Side-chain replacements in a minibinder against a HigA antidote protein

The target was an addiction module antidote protein of the HigA family, from Enterobacterales. Its site was a mostly helical surface, with a hydrophobic patch bordered by charged side chains and loops.

Target sequence: MTKHMPPHPGRYISDEMKHLNISLRVLARALDVSPSTIGRVVEGSAAVTPRMAVRLANVIGNTPEMWLRLQEAHSLAQAKQEIDLTRLTRLFTPVQHPHHV

Starting minibinder, 93 residues: GEGEIVDVNEVGPFPALLRTPSYRAMLKRSLRYVVDAFNVSEEIAKEIASRALEALKRELKRKGIERLTLRDLRKRLMAHMLKLAKEHEAANA

Predicted starting complex, target first:
């Protein structure tokens, strides 16, 4: 099975724009932001912030929490792909008894 | 469109959900959000959606809501799906 990589929330915003039959300029006006601000989110070069999540939920639907969760899922997956966990040092250790090693 | 009116009695099992193209599209988008946001299989997302629809129907009846737009239905459904998806995530942590 191919590993699932959650897309940037911008794809879902584009999908909602298609269902609403609205342009980026119309969306920007409804969100009370510049077209470049929302454009960067739609193209995936800027994150959905909490303020943007509230705006999106009130303008195109969903919930602020789901918008943020989609962003979190994408950002976390991307970070896990980019960061080599084997080079990290844990500064806390679960309680261990030496005899169990 | 999602301006269509849905009767609460039609909120229910998956066969009933497939009667309206707009309703199917709404459900498909909602399922995709859960699959992607919680990294779950489509089967698990559908189970979550089924449980969410049952919870939503109970909410609507409890509140005396007999009809609503598909848009409002989707918003409420997503809230229920989010709650159940979080519960699923916590149980499998």
């Amino acid at each position: 099975m191919t590993k699932h990589m959650p897309p940037h929330p911008g794809r879902y915003i584009s999908d909602e724009m298609k269902h609403l039959n609205i342009s980026l300029r119309v969306l920007a006006r409804a969100l009370d932001v510049s077209p470049s601000t929302i454009g960067r989110v739609v193209e995936g070069s800027a994150a959905v912030t909490p303020r943007m999540a509230v705006r999106l939920a009130n303008v195109i639907g969903n919930t602020p929490e789901m918008w943020l969760r989609l962003q979190e899922a994408h950002s976390l997956a991307q970070a896990k792909q980019e960061i080599d966990l084997t080079r990290l040092t844990r500064l806390f250790t679960p309680v261990q008894h030496p005899h169990h090693v | 469109g999602e301006g269509e009116i849905v009767d609460v009695n039609e909120v229910g099992p998956f066969p009933a959900l497939l009667r309206t193209p707009s309703y199917r599209a709404m459900l498909k988008r909602s399922l995709r959000y859960v699959v992607d946001a919680f990294n779950v299989s489509e089967e698990i997302a559908k189970e979550i959606a089924s449980r969410a629809l049952e919870a939503l129907k109970r909410e609507l009846k409890r509140k005396g809501i007999e009809r609503l737009t598909l848009r409002d239905l989707r918003k409420r459904l997503m809230a229920h799906m989010l709650k159940l998806a979080k519960e699923h995530e916590a149980a499998n942590a």

All structures and binding effects here were computed, and experiments would be needed to confirm them.

At the start, helix 1 of the binder laid Y33 against target Y12, N62, M66 and L70, while binder R29 formed a salt bridge with target E16. From helix 3, binder M78 and L82 covered target M66, and binder R74 and E89 paired with target E16 and R69, respectively.

With R32→Q/D36→T/K75→Q/E89→Y, the binder was predicted to grip the target far worse than the starting design, which remained the current lead. Binder D36 had hydrogen-bonded to target Y12, and E89 had paired with target R69, whereas R32 and K75 had been peripheral. Losing those polar bonds may have hurt, but the candidate could not be placed reliably, and no single replacement could be blamed.

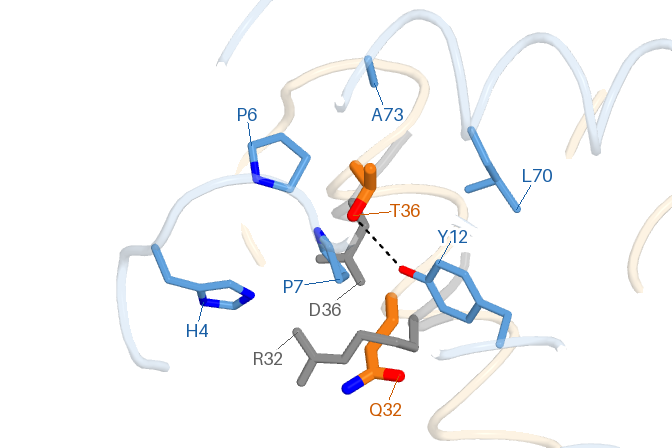
Binder D36→T and R32→Q near target H4, P7 and Y12, with old side chains gray, new ones orange and target residues blue. The close-ups each come from a single predicted structure, whose polar contacts are dashed; only those that persist from model to model count as bonds in the text.

The modelled grip of the N39→Q variant neither tightened nor loosened. This binder loop residue traded a glancing contact with target H4 for equally faint ones with P6 and A73, and the replacement was not kept.

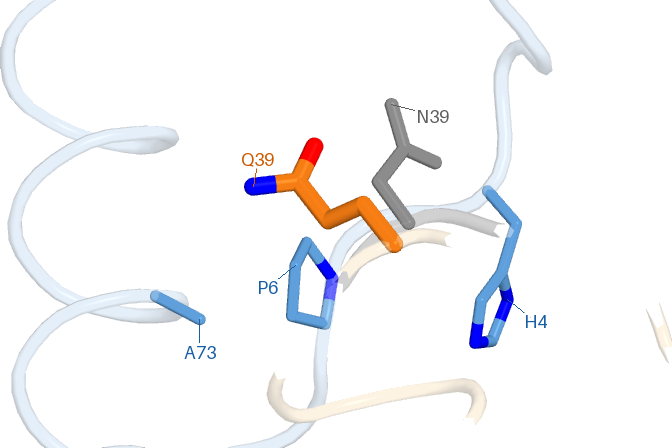
Binder N39→Q with target H4, P6 and A73.

Built from the current lead, the R71→F variant was predicted to be the stronger binder and took its place. On helix 3, the arginine had only grazed target L20, whereas the phenylalanine lay against target N58, V59, I60 and G61. A hydrophobic side chain probably suited this helix end and adjoining loop better than a charged one.

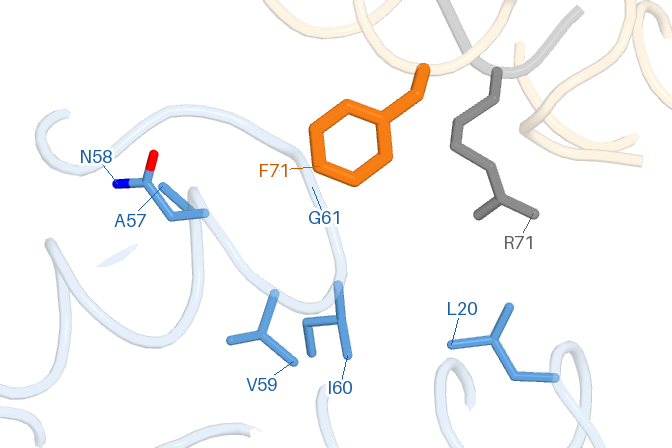
Binder R71→F with target L20 and A57 through G61.

As for R74→Q, the candidate was computed to bind more tightly and became the current lead. It gave up a salt bridge to target E16 for light contact with target G61 and N62, so the contacts alone did not explain the gain. Perhaps arginine was unnecessary and awkward here, with binder R29 already serving that glutamate.

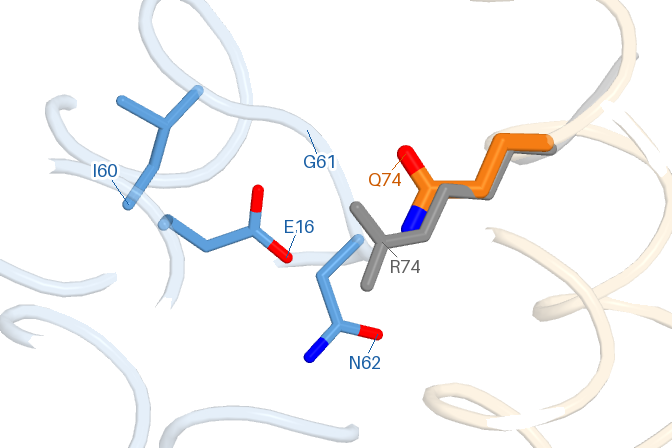
Binder R74→Q with target E16, G61 and N62.

With A37→G, the binder was expected to grip about the same, and alanine stayed. The backbone hydrogen bond to target R69 survived removal of the methyl group. Elsewhere, binder F38 gained contact with target M66 as binder L82 lost it, and binder F71 left target N58.

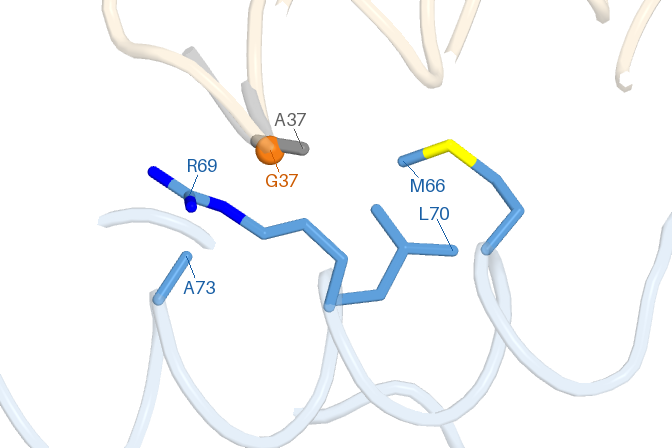
Binder A37→G with target M66, R69 and L70.

The predicted grip of the F38→K variant loosened sharply, and it was dropped. The helix 1 phenylalanine had rested against target R69; lysine put a positive charge beside that arginine, and binder A37 lost its backbone hydrogen bond to it. Repulsion in place of aromatic packing was the likely cause.

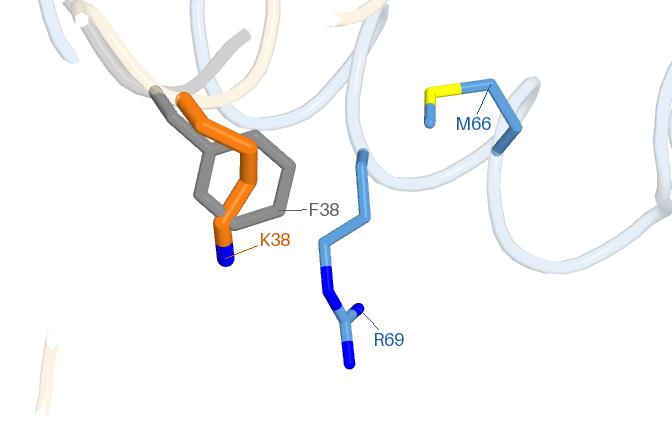
Binder F38→K with target M66 and R69.

The N39→G variant was modelled as neither stronger nor weaker than the current lead and was set aside. Glycine gave up the passing contact with target H4, which apparently contributed little.

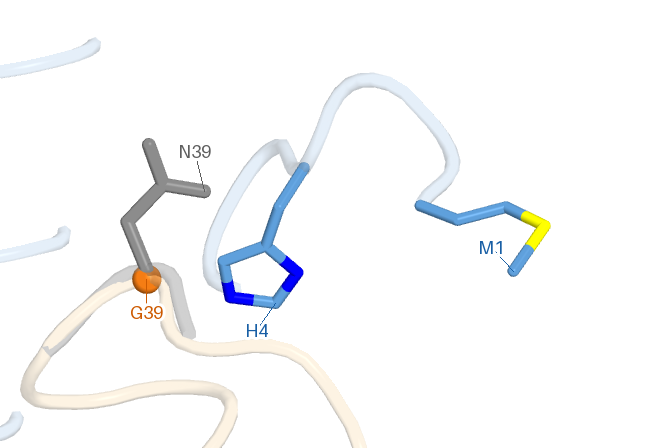
Binder N39→G with target M1 and H4.

For Q74→N, predicted binding was much like that of the current lead, so glutamine remained. The shorter amide hydrogen-bonded to the backbone of target N62, and binder D36 gained a bond to target H4. Binder R32, however, came near the like-charged target R11, possibly offsetting these gains.

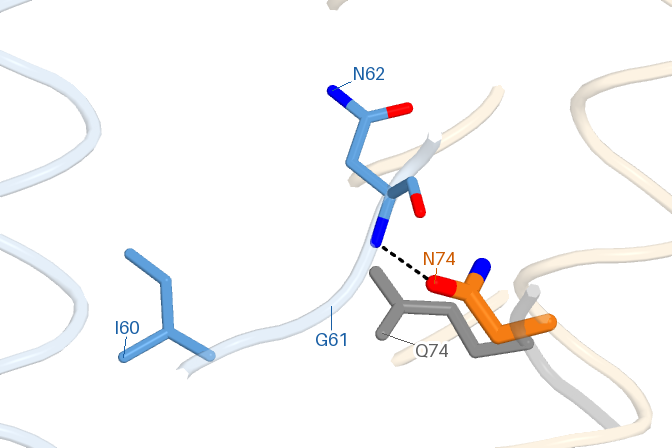
Binder Q74→N with target I60, G61 and N62.

With Y33→L, the binder gripped better in the prediction, and this became the current lead. Leucine kept the tyrosine's contacts with target Y12, M66 and L70 but released target N62, against which binder Q74 now settled. Binder F71 lost touch with target N58. The smaller side chain may have fitted the hydrophobic patch while leaving room for the glutamine.

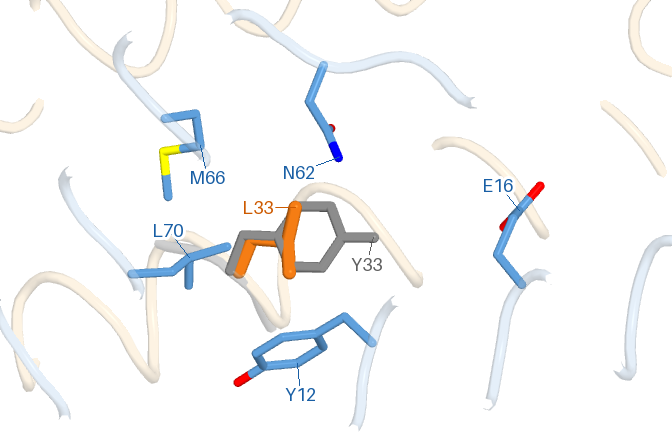
Binder Y33→L with target Y12, N62, M66 and L70.

The computed grip of the L33→F/N39→S/Q74→I/L82→V variant loosened greatly, and it was discarded. In the current lead, binder Q74 hydrogen-bonded to target N62, L33 sat on the hydrophobic patch, and L82 lay against target E65 and M66. An isoleucine side chain could not supply those bonds, but without a trustworthy model of the complex, the effects could not be separated.

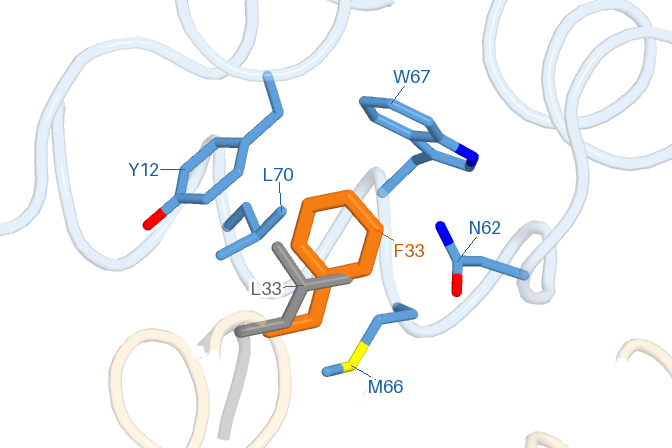
Binder L33→F with target Y12, M66, W67 and L70.

The F71→L variant was predicted to be neither the stronger nor the weaker binder, and phenylalanine was retained. Leucine only skimmed target V59, I60 and G61, where the ring had packed, suggesting that nonpolar character mattered more here than close contact.

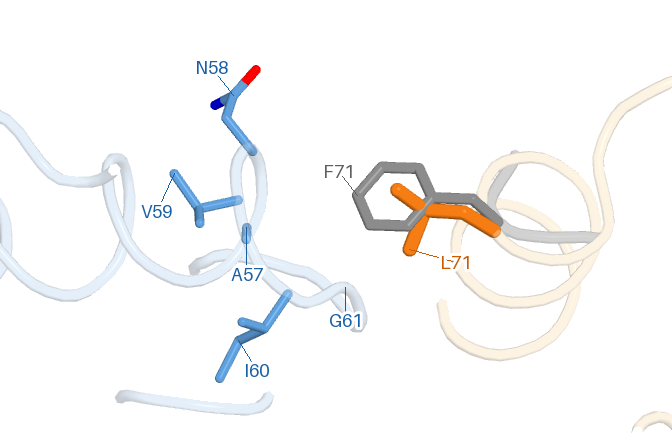
Binder F71→L with target V59, I60 and G61.

As for A25→S/A37→G/N39→G/L82→F, the candidate was expected to bind more tightly, and all these replacements entered the current lead. Binder F82 kept the leucine's contacts with target E65 and M66 and also reached R69. Binder S25 newly brushed target H19, G37 preserved the backbone bond to target R69, and G39 made no lasting contact. Binder F38 also gained target M66, although binder K86 approached the like-charged target R69. Since each glycine had been neutral alone, the broader ring was a plausible contributor, but it was never tested separately.

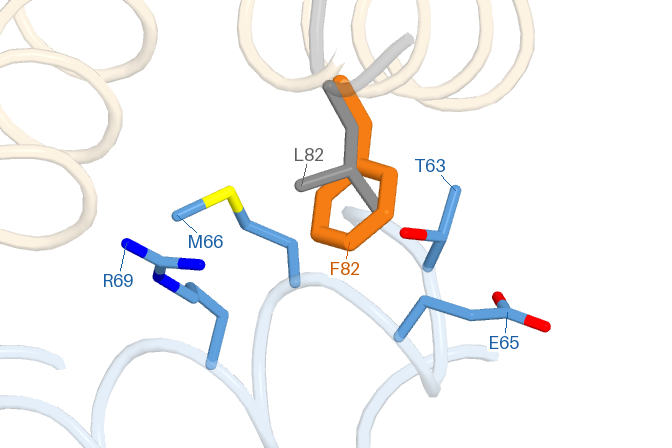
Binder L82→F with target E65, M66 and R69.

With V34→I, the binder was computed to grip about the same, and valine stayed. Either side chain at this helix 1 position only grazed target M66, so the extra carbon seemed to add no useful packing.

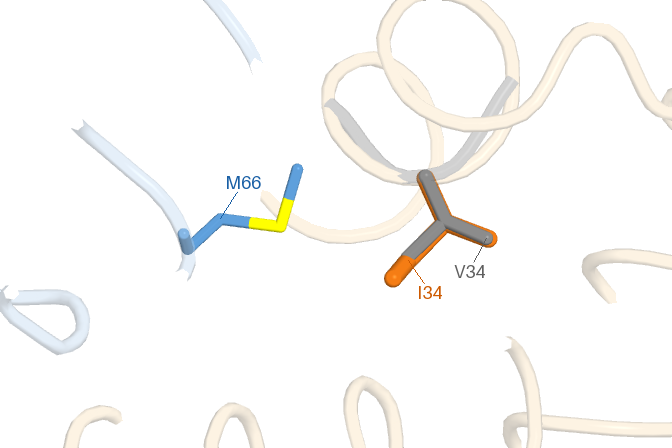
Binder V34→I with target M66.

The modelled grip of the R29→L/D36→L/F71→W/K75→H variant loosened severely, leaving the current lead in place. Binder R29 had bonded to target E16 and H19, D36 to target H4 and Y12, and K75 to the backbone of target A57. Leucines could not reproduce such polar interactions, and tryptophan may have crowded the surface around target I60. No dependable binding arrangement emerged, so the cause remained uncertain.

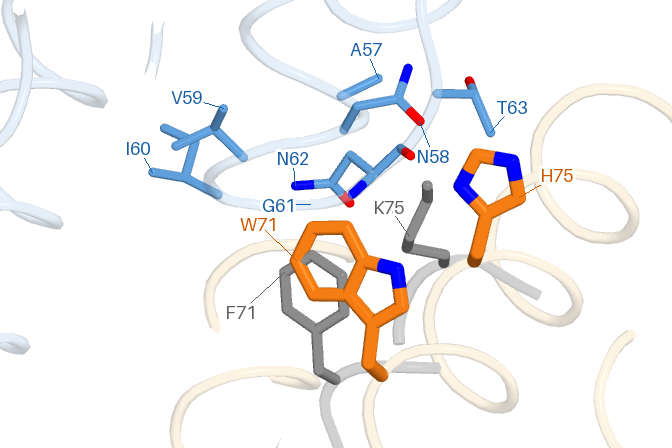
Binder F71→W and K75→H with target A57 through T63.

Made from the current lead, the G1→S variant was predicted to be no stronger or weaker and was not adopted. The binder's N-terminal glycine had scarcely reached target V59, and serine found no stable partner.

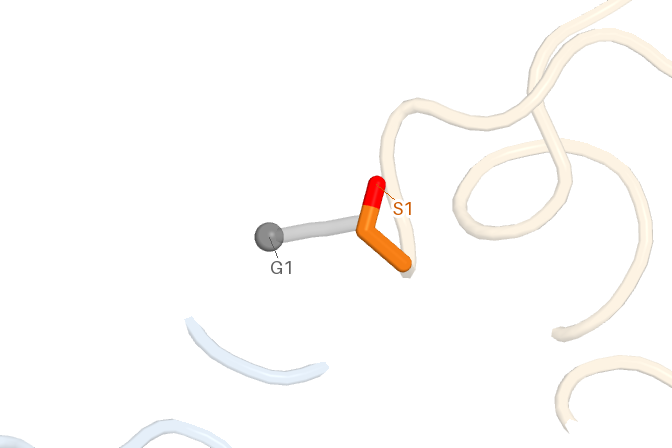
Binder G1→S, with the old binder laid onto the new pose and no target residue close enough to draw.

For F71→M, computed binding was about equal to that of the current lead, which kept its phenylalanine. Methionine packed against target I60 alone, where the ring also covered V59 and G61. As with leucine, a nonaromatic hydrophobic side chain appeared sufficient.

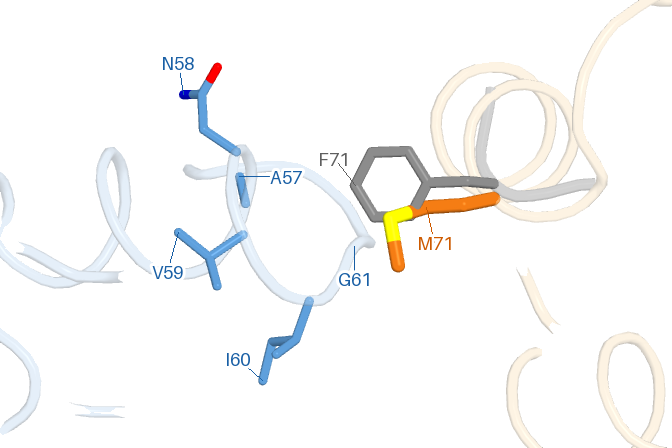
Binder F71→M with target V59, I60 and G61.

With Q74→I, the binder was predicted to grip far worse, and the candidate was dropped. Glutamine had hydrogen-bonded to target N62, including its backbone, whereas isoleucine made no persistent contact. Neighbouring binder K75 also lost its hold on target A57 and G61. This target loop probably needed a polar partner, which a branched hydrocarbon could not be.

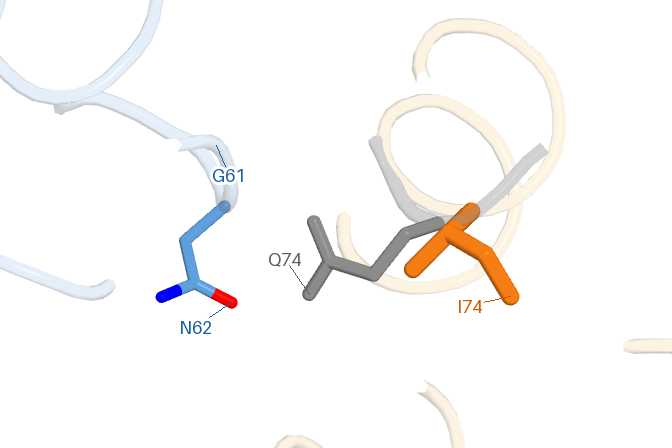
Binder Q74→I with target G61 and N62.

The expected grip of the G37→M variant loosened greatly, so glycine stayed. Methionine kept the backbone bond and added contacts with target M66, R69 and L70, but binder L33 and F38 lost target M66, and binder D36 lost target P7. Where glycine and alanine had both fitted, a long side chain seemed to wedge its neighbours off the surface.

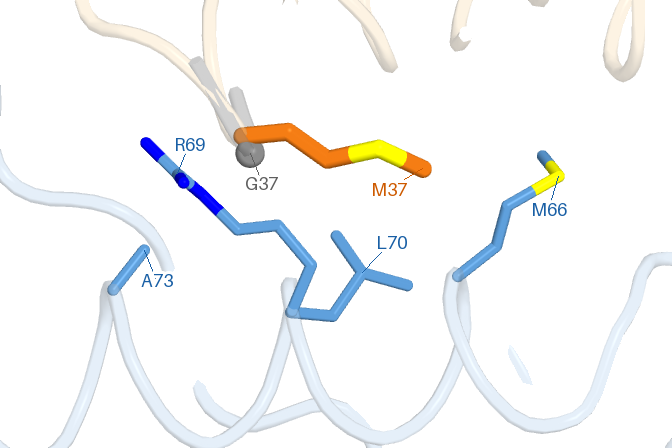
Binder G37→M with target M66, R69, L70 and A73.

The K86→M variant was modelled as neither stronger nor weaker than the current lead and was not kept. Methionine removed a positive charge near target R69 but hardly touched that residue. The repulsion may have been mild, with binder E89 paired to the same arginine.

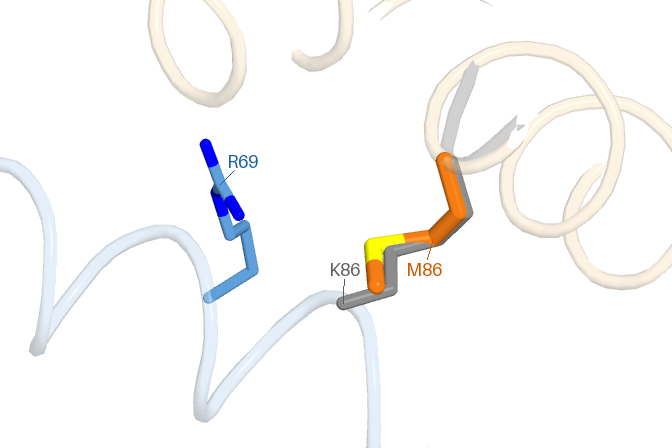
Binder K86→M with target R69.

The best design overall carried A25→S/Y33→L/A37→G/N39→G/R71→F/R74→Q/L82→F. It was predicted to bind far better than the start, with a confidently modelled interface.

Final sequence: GEGEIVDVNEVGPFPALLRTPSYRSMLKRSLRLVVDGFGVSEEIAKEIASRALEALKRELKRKGIERLTLFDLQKRLMAHMFKLAKEHEAANA

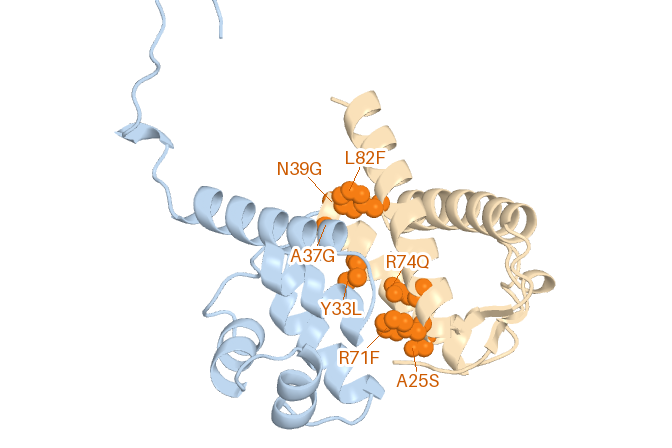
The whole final complex, with the target pale blue, the binder pale orange and side chains that differ from the start as orange spheres.

The predictions favored a binder that covered target Y12, M66, L70 and the flank of R69 with hydrophobic side chains. Binder L33, F38, M78 and F82 did this, with leucine preferred to tyrosine at 33. Beside target V59 through N62, they favored a hydrophobic residue at binder position 71, whether phenylalanine, leucine or methionine, and a neutral amide at 74. Binder R29, D36, K75 and E89 supplied the surrounding polar bonds, although they were only ever replaced in groups. Binder positions 1, 34, 39 and 86 tolerated the single replacements tried.

The predictions argued against arginine at binder positions 71 and 74, and strongly against isoleucine at 74, a positive charge at 38 facing target R69, and bulk at 37, where glycine or alanine appeared to let helix 1 sit close to the target.